User: The target is a carboxyltransferase domain-containing protein from a Gammaproteobacteria bacterium.

Target sequence: MESKTKTLLRVPVYYSDEFGLDIEQITKTKSLTSEELINLHSNIEYEVKMIGFNPGFAYLGDLDKKLRIPRLSKPRINLLPGSVGIAENRTGIYPFGGPGGWNILGRTPLKLFDDNKENPFLIKQDMRVKFDPITKKEFESFN

Starting antibody Fv, numbered sequentially along each chain: VH: EVQLVESGGGLVQPGGSLRLSCAASGFTFGHSYMHWVRQAPGKGLEWVAAIFPSNDDTYYADSVKGRFTISADTSKNTAYLQMNSLRAEDTAVYYCSRGEIDDPEDVWGQGTLVTVSS VL: DIQMTQSPSSLSASVGDRVTITCRASQDIIYFLAWYQQKPGKAPKLLIYSAINLASGVPSRFSGSRSGTDFTLTISSLQPEDFATYYCQQLKSFPYTFGQGTKVEIK

Folding the sequences together gives this model.
Amino acid sequence: MESKTKTLLRVPVYYSDEFGLDIEQITKTKSLTSEELINLHSNIEYEVKMIGFNPGFAYLGDLDKKLRIPRLSKPRINLLPGSVGIAENRTGIYPFGGPGGWNILGRTPLKLFDDNKENPFLIKQDMRVKFDPITKKEFESFN
Amino acid sequence: EVQLVESGGGLVQPGGSLRLSCAASGFTFGHSYMHWVRQAPGKGLEWVAAIFPSNDDTYYADSVKGRFTISADTSKNTAYLQMNSLRAEDTAVYYCSRGEIDDPEDVWGQGTLVTVSS
Amino acid sequence: DIQMTQSPSSLSASVGDRVTITCRASQDIIYFLAWYQQKPGKAPKLLIYSAINLASGVPSRFSGSRSGTDFTLTISSLQPEDFATYYCQQLKSFPYTFGQGTKVEIK
Repeated sequence: MESKTKTLLRVPVYYSDEFGLDIEQITKTKSLTSEELINLHSNIEYEVKMIGFNPGFAYLGDLDKKLRIPRLSKPRINLLPGSVGIAENRTGIYPFGGPGGWNILGRTPLKLFDDNKENPFLIKQDMRVKFDPITKKEFESFN
Repeated sequence: EVQLVESGGGLVQPGGSLRLSCAASGFTFGHSYMHWVRQAPGKGLEWVAAIFPSNDDTYYADSVKGRFTISADTSKNTAYLQMNSLRAEDTAVYYCSRGEIDDPEDVWGQGTLVTVSS
Repeated sequence: DIQMTQSPSSLSASVGDRVTITCRASQDIIYFLAWYQQKPGKAPKLLIYSAINLASGVPSRFSGSRSGTDFTLTISSLQPEDFATYYCQQLKSFPYTFGQGTKVEIK
């Protein structure tokens, strides 16, 4: 019996046009409904493939091949913290606001960085991550 | 594999000009900041300039503003540093490196020497 | 601009010694800090990213830590191959300034 197993982190995500800036373009390009996109993205337990140079940004994979899409041709300059994105065969969550070139599907209310915590970065190399779709009400009342 | 190769260094007189090139391979050019970092002989590292090739956002150290211009040609996967009005204090090894927006790895070239002397 | 004040400027130590190098940022940079090792005639090599994460292939005797705007690189047991100059760099905002460097000499 293994004495060590990877921790599963469940990440609530509000998939909406409000925060999922690229949902409409992806659904059009891939001939998917929004419901299909959300199911394809959220129904996988992802592995942490690496922690990137952007502090706390974890490269999660592998995406369903139907969701494989190149980075944006021009990155955005002011992404919100908690933005959930996809690029190539990876998905990830931006811990801080700022620039980013991934296609954005939604936003999590979880804090990926909290300087008041013993372990200030939520996602670590030895985790698995699963995205749980949530409603606008759940997003707004999250605590 | 990701590679960066600098070229174009050499000897130039004060007030002269020189153009450095940084040829990139092994990644999607234009989705990373490209940086120039220099090191004068016996001195520390000094960040010089950056460009995000996809939208031509550029940034410069105060020491080079108005004299140096960073540019990129995405069709050639190459970044450039045009250095004008060169001064003795610009003598350095010039490195290019790849930036850190969404990229998981830090990559440096081996450097090219620029000597500004009469 | 964010200034990075690195200390000491140089040190001399024996193989096996614990070595500590510090950088102080002039304003909050969170964890947007990298440590580099540079040997004579070579490009800098990334040791630590995000202030605390060991870069690929870097020996576990290297570690990084943060306390507010103070950042520390530690070599727990100095080896002969650790003779080099070490730099911190903040990556929070342009210009991405470096510390002045710390030259480590092995006795």

Reply: All structures and effects described here are computed predictions, with no experimental confirmation.

User: What does heavy p.Gly99Leu + p.Glu100Asp do?

Reply: In CDR-H3, Gly99 has no steady target contact, and Glu100 only grazes target Phe53. The pair is expected to enhance affinity and becomes the current lead. Heavy Leu99 rests against target Phe53, while heavy Asp100 still just brushes it. Covering that aromatic ring may help, though neither replacement is tested alone.

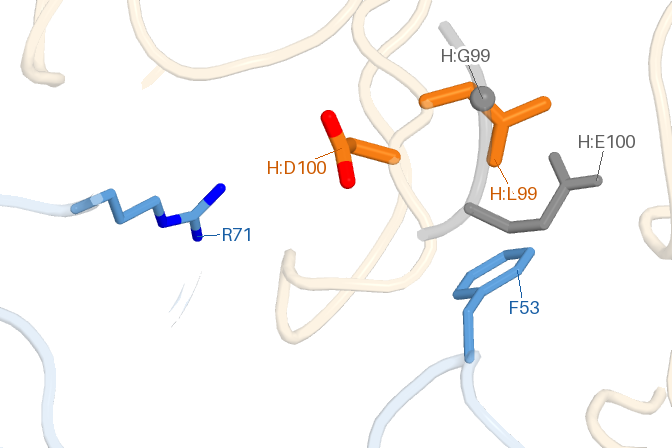
Heavy p.Gly99Leu + p.Glu100Asp near target Phe53 and Arg71, with old side chains gray, new ones orange and target residues blue. Throughout, dashed lines are the polar contacts of just the one model drawn; the description keeps to bonds found in a majority of the models.

User: What about heavy p.Asp102Tyr?

Reply: This CDR-H3 aspartate hydrogen-bonds to target Tyr94 and the Gly101 backbone, and lies against target Gly100 and Trp102. Its own backbone bonds to target Tyr59 and Arg71. Tyrosine is expected to reduce affinity sharply, so the current lead stays. No reliable pose emerges, but a bulky ring probably cannot fit this polar site.

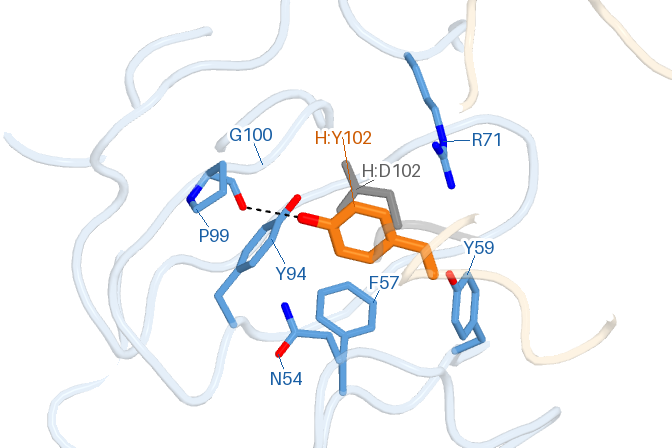
Heavy p.Asp102Tyr with target Tyr59, Arg71, Tyr94 and Gly100.

User: And heavy p.His31Asp + p.Leu99Ile?

Reply: His31 in CDR-H1 leans on target Arg71 and bonds to it through its own backbone, while heavy Leu99 touches target Phe53. This candidate is expected to reduce affinity and is dropped. Both new residues still touch their partners, but that hydrogen bond disappears, as does one between heavy Ser54 and target Ser73. Those losses may explain the result.

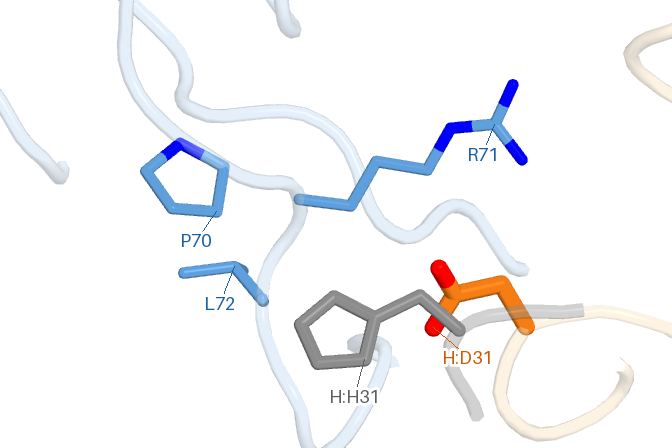
Heavy p.His31Asp beside target Pro70, Arg71 and Leu72.

User: How does heavy p.Asp102Thr + light p.Ser50Asn fare?

Reply: Heavy Asp102 holds the polar network around target Tyr94. Ser50 in CDR-L2 bonds to the target's Phe53 backbone and touches its Pro55. A large reduction in affinity is expected, and neither replacement is kept. The pose is too uncertain to read. Losing the aspartate is a plausible cause, given the tyrosine result, but light Asn50 may contribute.

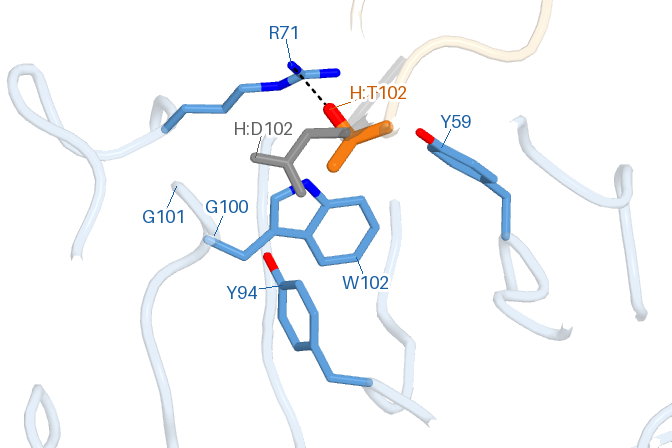
Heavy p.Asp102Thr among target Arg71, Tyr94, Gly101 and Trp102.

User: What happens with heavy p.Asp100Gln + p.Asp103Glu?

Reply: Heavy Asp100 grazes target Phe53. Asp103, also in CDR-H3, forms a salt bridge with target Arg71 and a backbone hydrogen bond to target Tyr59. Together the replacements are expected to reduce affinity, leaving the current lead in place. Heavy Gln100 and Glu103 preserve those contacts, so the cause may be indirect: light Tyr31 loses its bond to target Asp115, and light Ile52 leaves target Pro120.

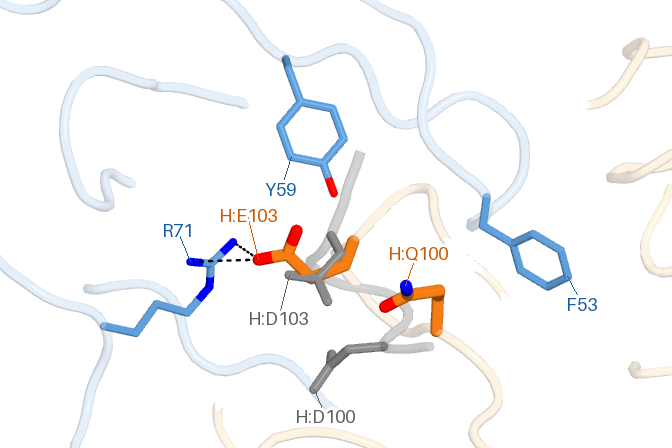
Heavy p.Asp100Gln + p.Asp103Glu with target Phe53, Tyr59 and Arg71.

User: What about heavy p.Asn55Asp + p.Asp103Met?

Reply: Asn55 in CDR-H2 skims target Ser73, Lys74 and Pro75, while heavy Asp103 pairs with target Arg71. Predicted affinity is essentially unchanged, and the current lead stands. Heavy Asp55 settles against target Lys74, and heavy Met103 keeps the backbone bond but loses the salt bridge. Heavy Asp100 and Asp102 now pair with the arginine, which may compensate.

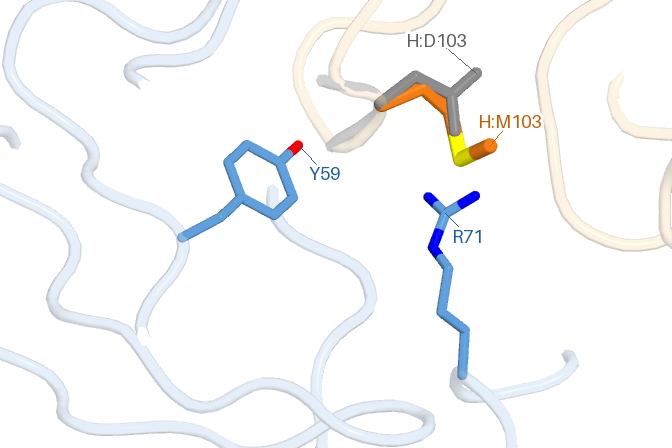
Heavy p.Asp103Met beside target Tyr59 and Arg71.

User: And heavy p.Pro104Met + p.Asp106Leu?

Reply: In CDR-H3, Pro104 sits against target Met50 and Tyr59, and Asp106 against target Phe53. This candidate is expected to enhance affinity and becomes the current lead. Heavy Met104 now meets target Phe53, heavy Leu106 has no steady contact, and heavy Asp100 gains a salt bridge to target Arg71. A flexible nonpolar chain probably suits the phenyl ring better than a carboxylate does, though the replacements' effects cannot be separated.

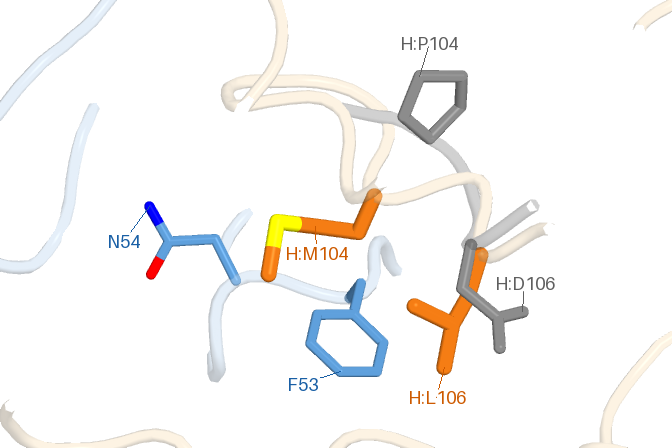
Heavy p.Pro104Met + p.Asp106Leu near target Phe53 and Asn54, with the old binder overlaid on the new pose.

User: What does light p.Leu91Ile do?

Reply: Leu91 in CDR-L3 has no lasting target contact in the current lead. Affinity is expected to stay about level, so leucine remains. Isoleucine makes no steady contact either, which probably explains the indifference.

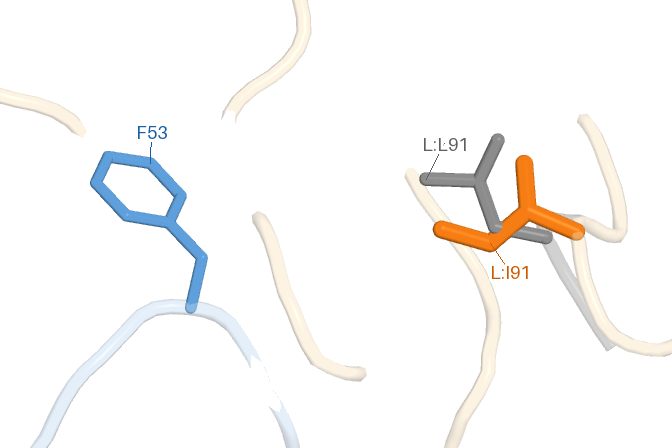
Light p.Leu91Ile with target Phe53.

User: How about heavy p.Asp102Ser?

Reply: The aspartate now forms a salt bridge with target Arg71, alongside its bonds to target Tyr94 and Gly101. Serine is expected to reduce affinity and is not adopted. The pose shifts, and heavy Ser102 hydrogen-bonds to target Arg71 and, through its backbone, Tyr59. Like tyrosine and threonine, it offers a hydroxyl where the site seems to prefer a compact negative charge.

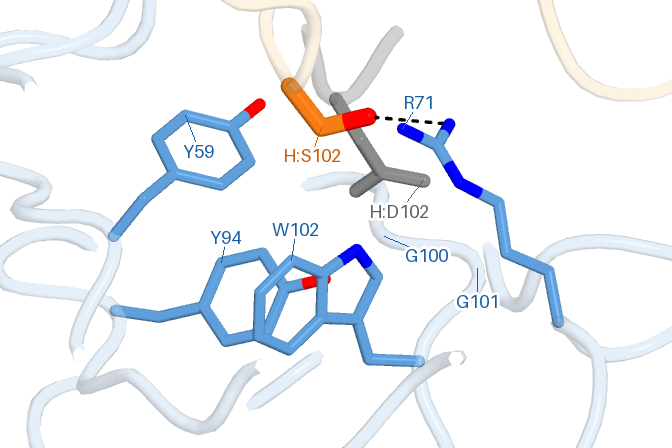
Heavy p.Asp102Ser among target Tyr59, Arg71, Tyr94 and Trp102.

User: And heavy p.Asp100Gly?

Reply: Heavy Asp100 also pairs with target Arg71 in the current lead. Removing its side chain is expected to reduce affinity, so it stays. Glycine makes no steady contact, and the lost salt bridge, perhaps with a looser loop, is the likely cost.

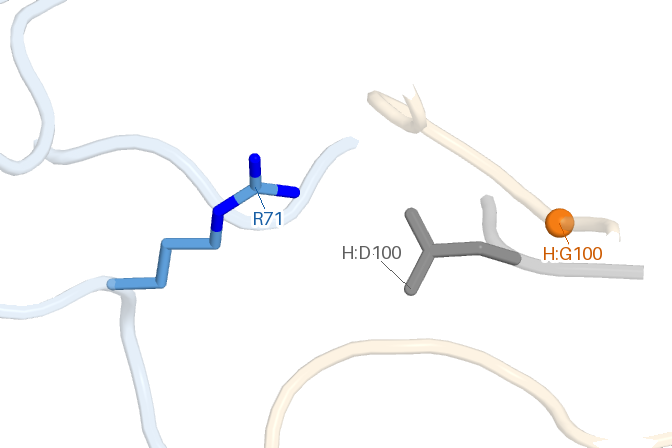
Heavy p.Asp100Gly beside target Arg71.

User: What comes of light p.Ala34Trp?

Reply: Ala34 in CDR-L1 has no steady target contact at this stage. Tryptophan is expected to enhance affinity, making this candidate the current lead. Its indole reaches target Phe53 and Pro55, probably filling nonpolar space that alanine leaves open. Light Tyr31 also bonds to target Asp115, and light Ile52 meets target Pro120, although contacts with target Phe113 fall away.

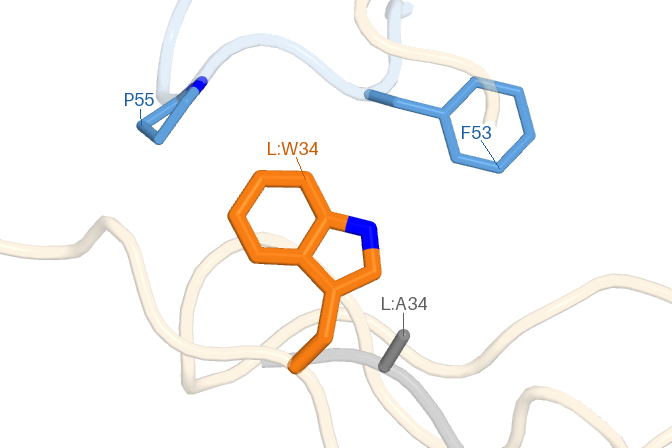
Light p.Ala34Trp with target Phe53 and Pro55.

User: What about heavy p.Asp103Tyr + light p.Ser50Gly?

Reply: Heavy Asp103 now bonds to target Tyr59 and pairs backbone to backbone with target Phe53 and Asn54. Light Ser50 engages target Phe53 and Pro55. Little change in affinity is expected, and the current lead is retained. Heavy Tyr103 lies against target Tyr59, Arg71 and Trp102, hydrogen-bonding to the tryptophan, while light Gly50 scarcely reaches target Pro55. New aromatic packing may offset the lost bonds.

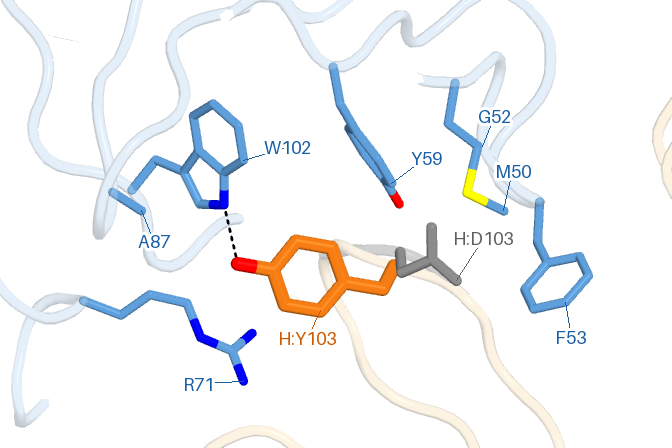
Heavy p.Asp103Tyr among target Phe53, Tyr59, Arg71 and Trp102.

User: How does heavy p.Met104Asn + light p.Tyr49Trp fare?

Reply: Heavy Met104 touches target Phe53 and Asn54, and Tyr49 in the light framework flanks the same phenylalanine. The pair is expected to reduce affinity and is set aside. Light Trp49 keeps that contact. Heavy Asn104 touches target Met50, Gly52, Phe53 and Tyr59 and bonds to the Phe53 backbone, while heavy Asp103 loses its bond there. Burying a polar amide may cost more than it returns, or the larger tryptophan may fit poorly.

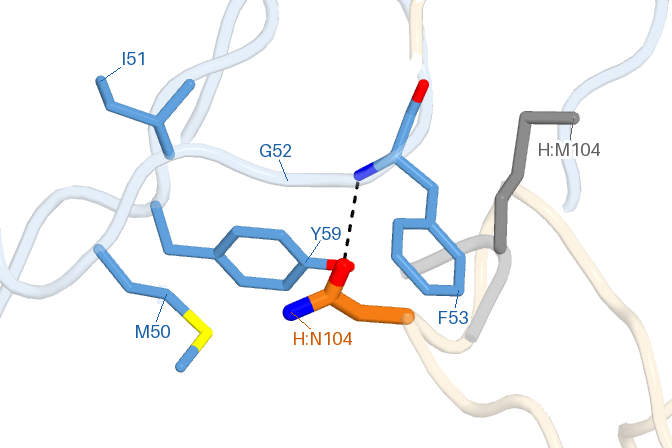
Heavy p.Met104Asn near target Met50, Gly52, Phe53 and Tyr59, with the old binder overlaid on the new pose.

User: And heavy p.Pro53Val + light p.Phe32Asn?

Reply: Pro53 in CDR-H2 has no steady target contact, whereas Phe32 in CDR-L1 rests on target Pro55 and Phe96. Reduced affinity is expected, so both original residues stay. Heavy Val53 gains no contact, and light Asn32 merely brushes target Pro55. Lost aromatic packing is a likely cost, but valine may share the blame.

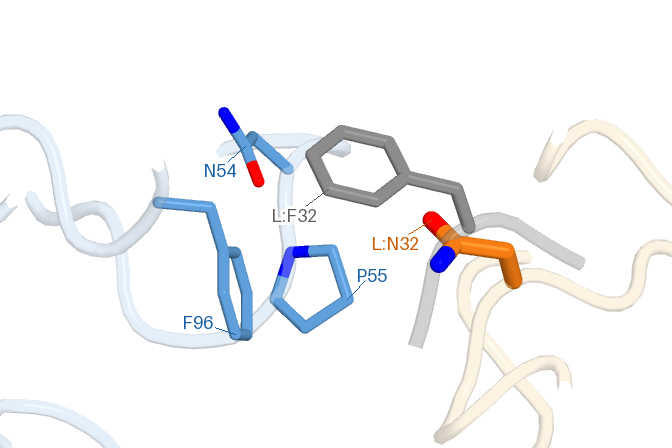
Light p.Phe32Asn beside target Asn54, Pro55 and Phe96.

User: What does heavy p.Gly30Trp + p.Pro53Val do?

Reply: Neither Gly30 in CDR-H1 nor heavy Pro53 steadily touches the target. This candidate is expected to reduce affinity and is not kept. Heavy Trp30 grazes target Ser73, and heavy Val53 again finds no partner. Light-chain contacts rearrange, including loss of the bond to target Asp115, but the local contacts offer no clear explanation.

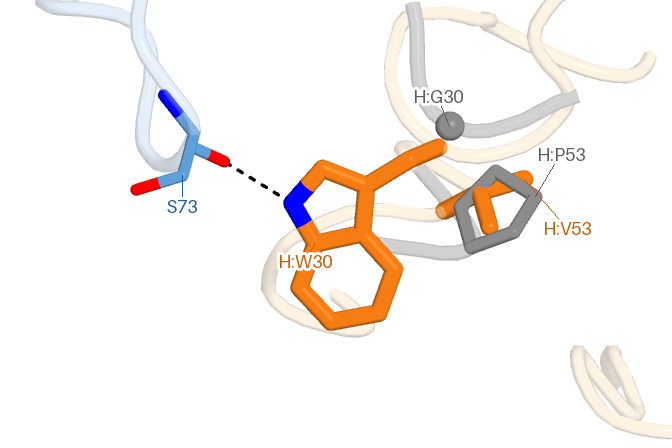
Heavy p.Gly30Trp + p.Pro53Val with target Ser73.

User: And heavy p.Gly30Trp alone?

Reply: The glycine has no steady contact to lose. Expected affinity is about the same, and the current lead holds. Tryptophan only skims target Ser73 and Pro75. This points to heavy p.Pro53Val as the liability in the previous pair, perhaps because proline maintains the shape of CDR-H2.

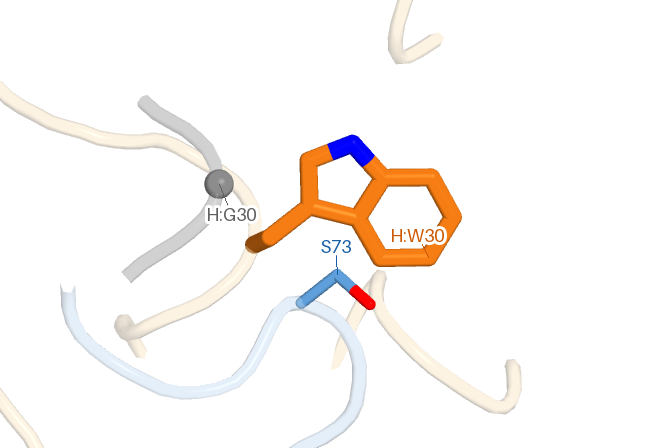
Heavy p.Gly30Trp near target Ser73.

User: Which design is best overall?

Reply: It carries heavy p.Gly99Leu + p.Glu100Asp + p.Pro104Met + p.Asp106Leu + light p.Ala34Trp, a combination expected to enhance affinity greatly over the start, with a confidently predicted interface.

Its sequence: VH: EVQLVESGGGLVQPGGSLRLSCAASGFTFGHSYMHWVRQAPGKGLEWVAAIFPSNDDTYYADSVKGRFTISADTSKNTAYLQMNSLRAEDTAVYYCSRLDIDDMELVWGQGTLVTVSS VL: DIQMTQSPSSLSASVGDRVTITCRASQDIIYFLWWYQQKPGKAPKLLIYSAINLASGVPSRFSGSRSGTDFTLTISSLQPEDFATYYCQQLKSFPYTFGQGTKVEIK

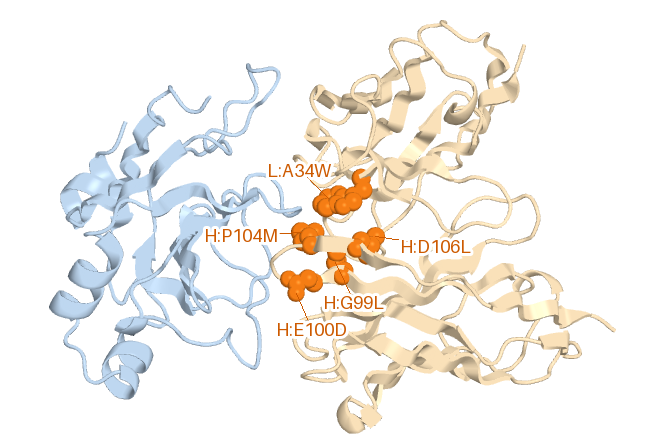
The whole final complex, with the target pale blue, the binder pale orange and side chains that differ from the start as orange spheres.

User: What does this target want from a binder?

Reply: The predictions favor nonpolar and aromatic side chains around target Phe53, supplied by heavy Met104 and light Trp34, Leu46 and Tyr49. Light Tyr31 and Phe32 extend that cover over target Pro55 and Phe96, and light Ile52 meets target Pro120 and Phe121.

They also favor short acidic side chains at heavy 100 and 102, facing target Arg71. Heavy Asp102 looks especially important, since it also bonds to target Tyr94 and Gly101. Heavy His31 leans on the same arginine, heavy Phe52 and Ile101 cover target Pro75, and light Arg66 pairs with target Asp115. Heavy 103 appears more tolerant, perhaps because it bonds partly through its backbone.

The predictions argue against replacing heavy Asp102, removing the charge at heavy 100, or exchanging heavy Pro53 for valine. Polar amides at heavy 104 and light 32 also look unfavorable, though that evidence comes only from paired replacements. Added bulk is favored where it reaches the nonpolar patch at target Phe53 and Pro55, and appears to bring little where it only skims the edge.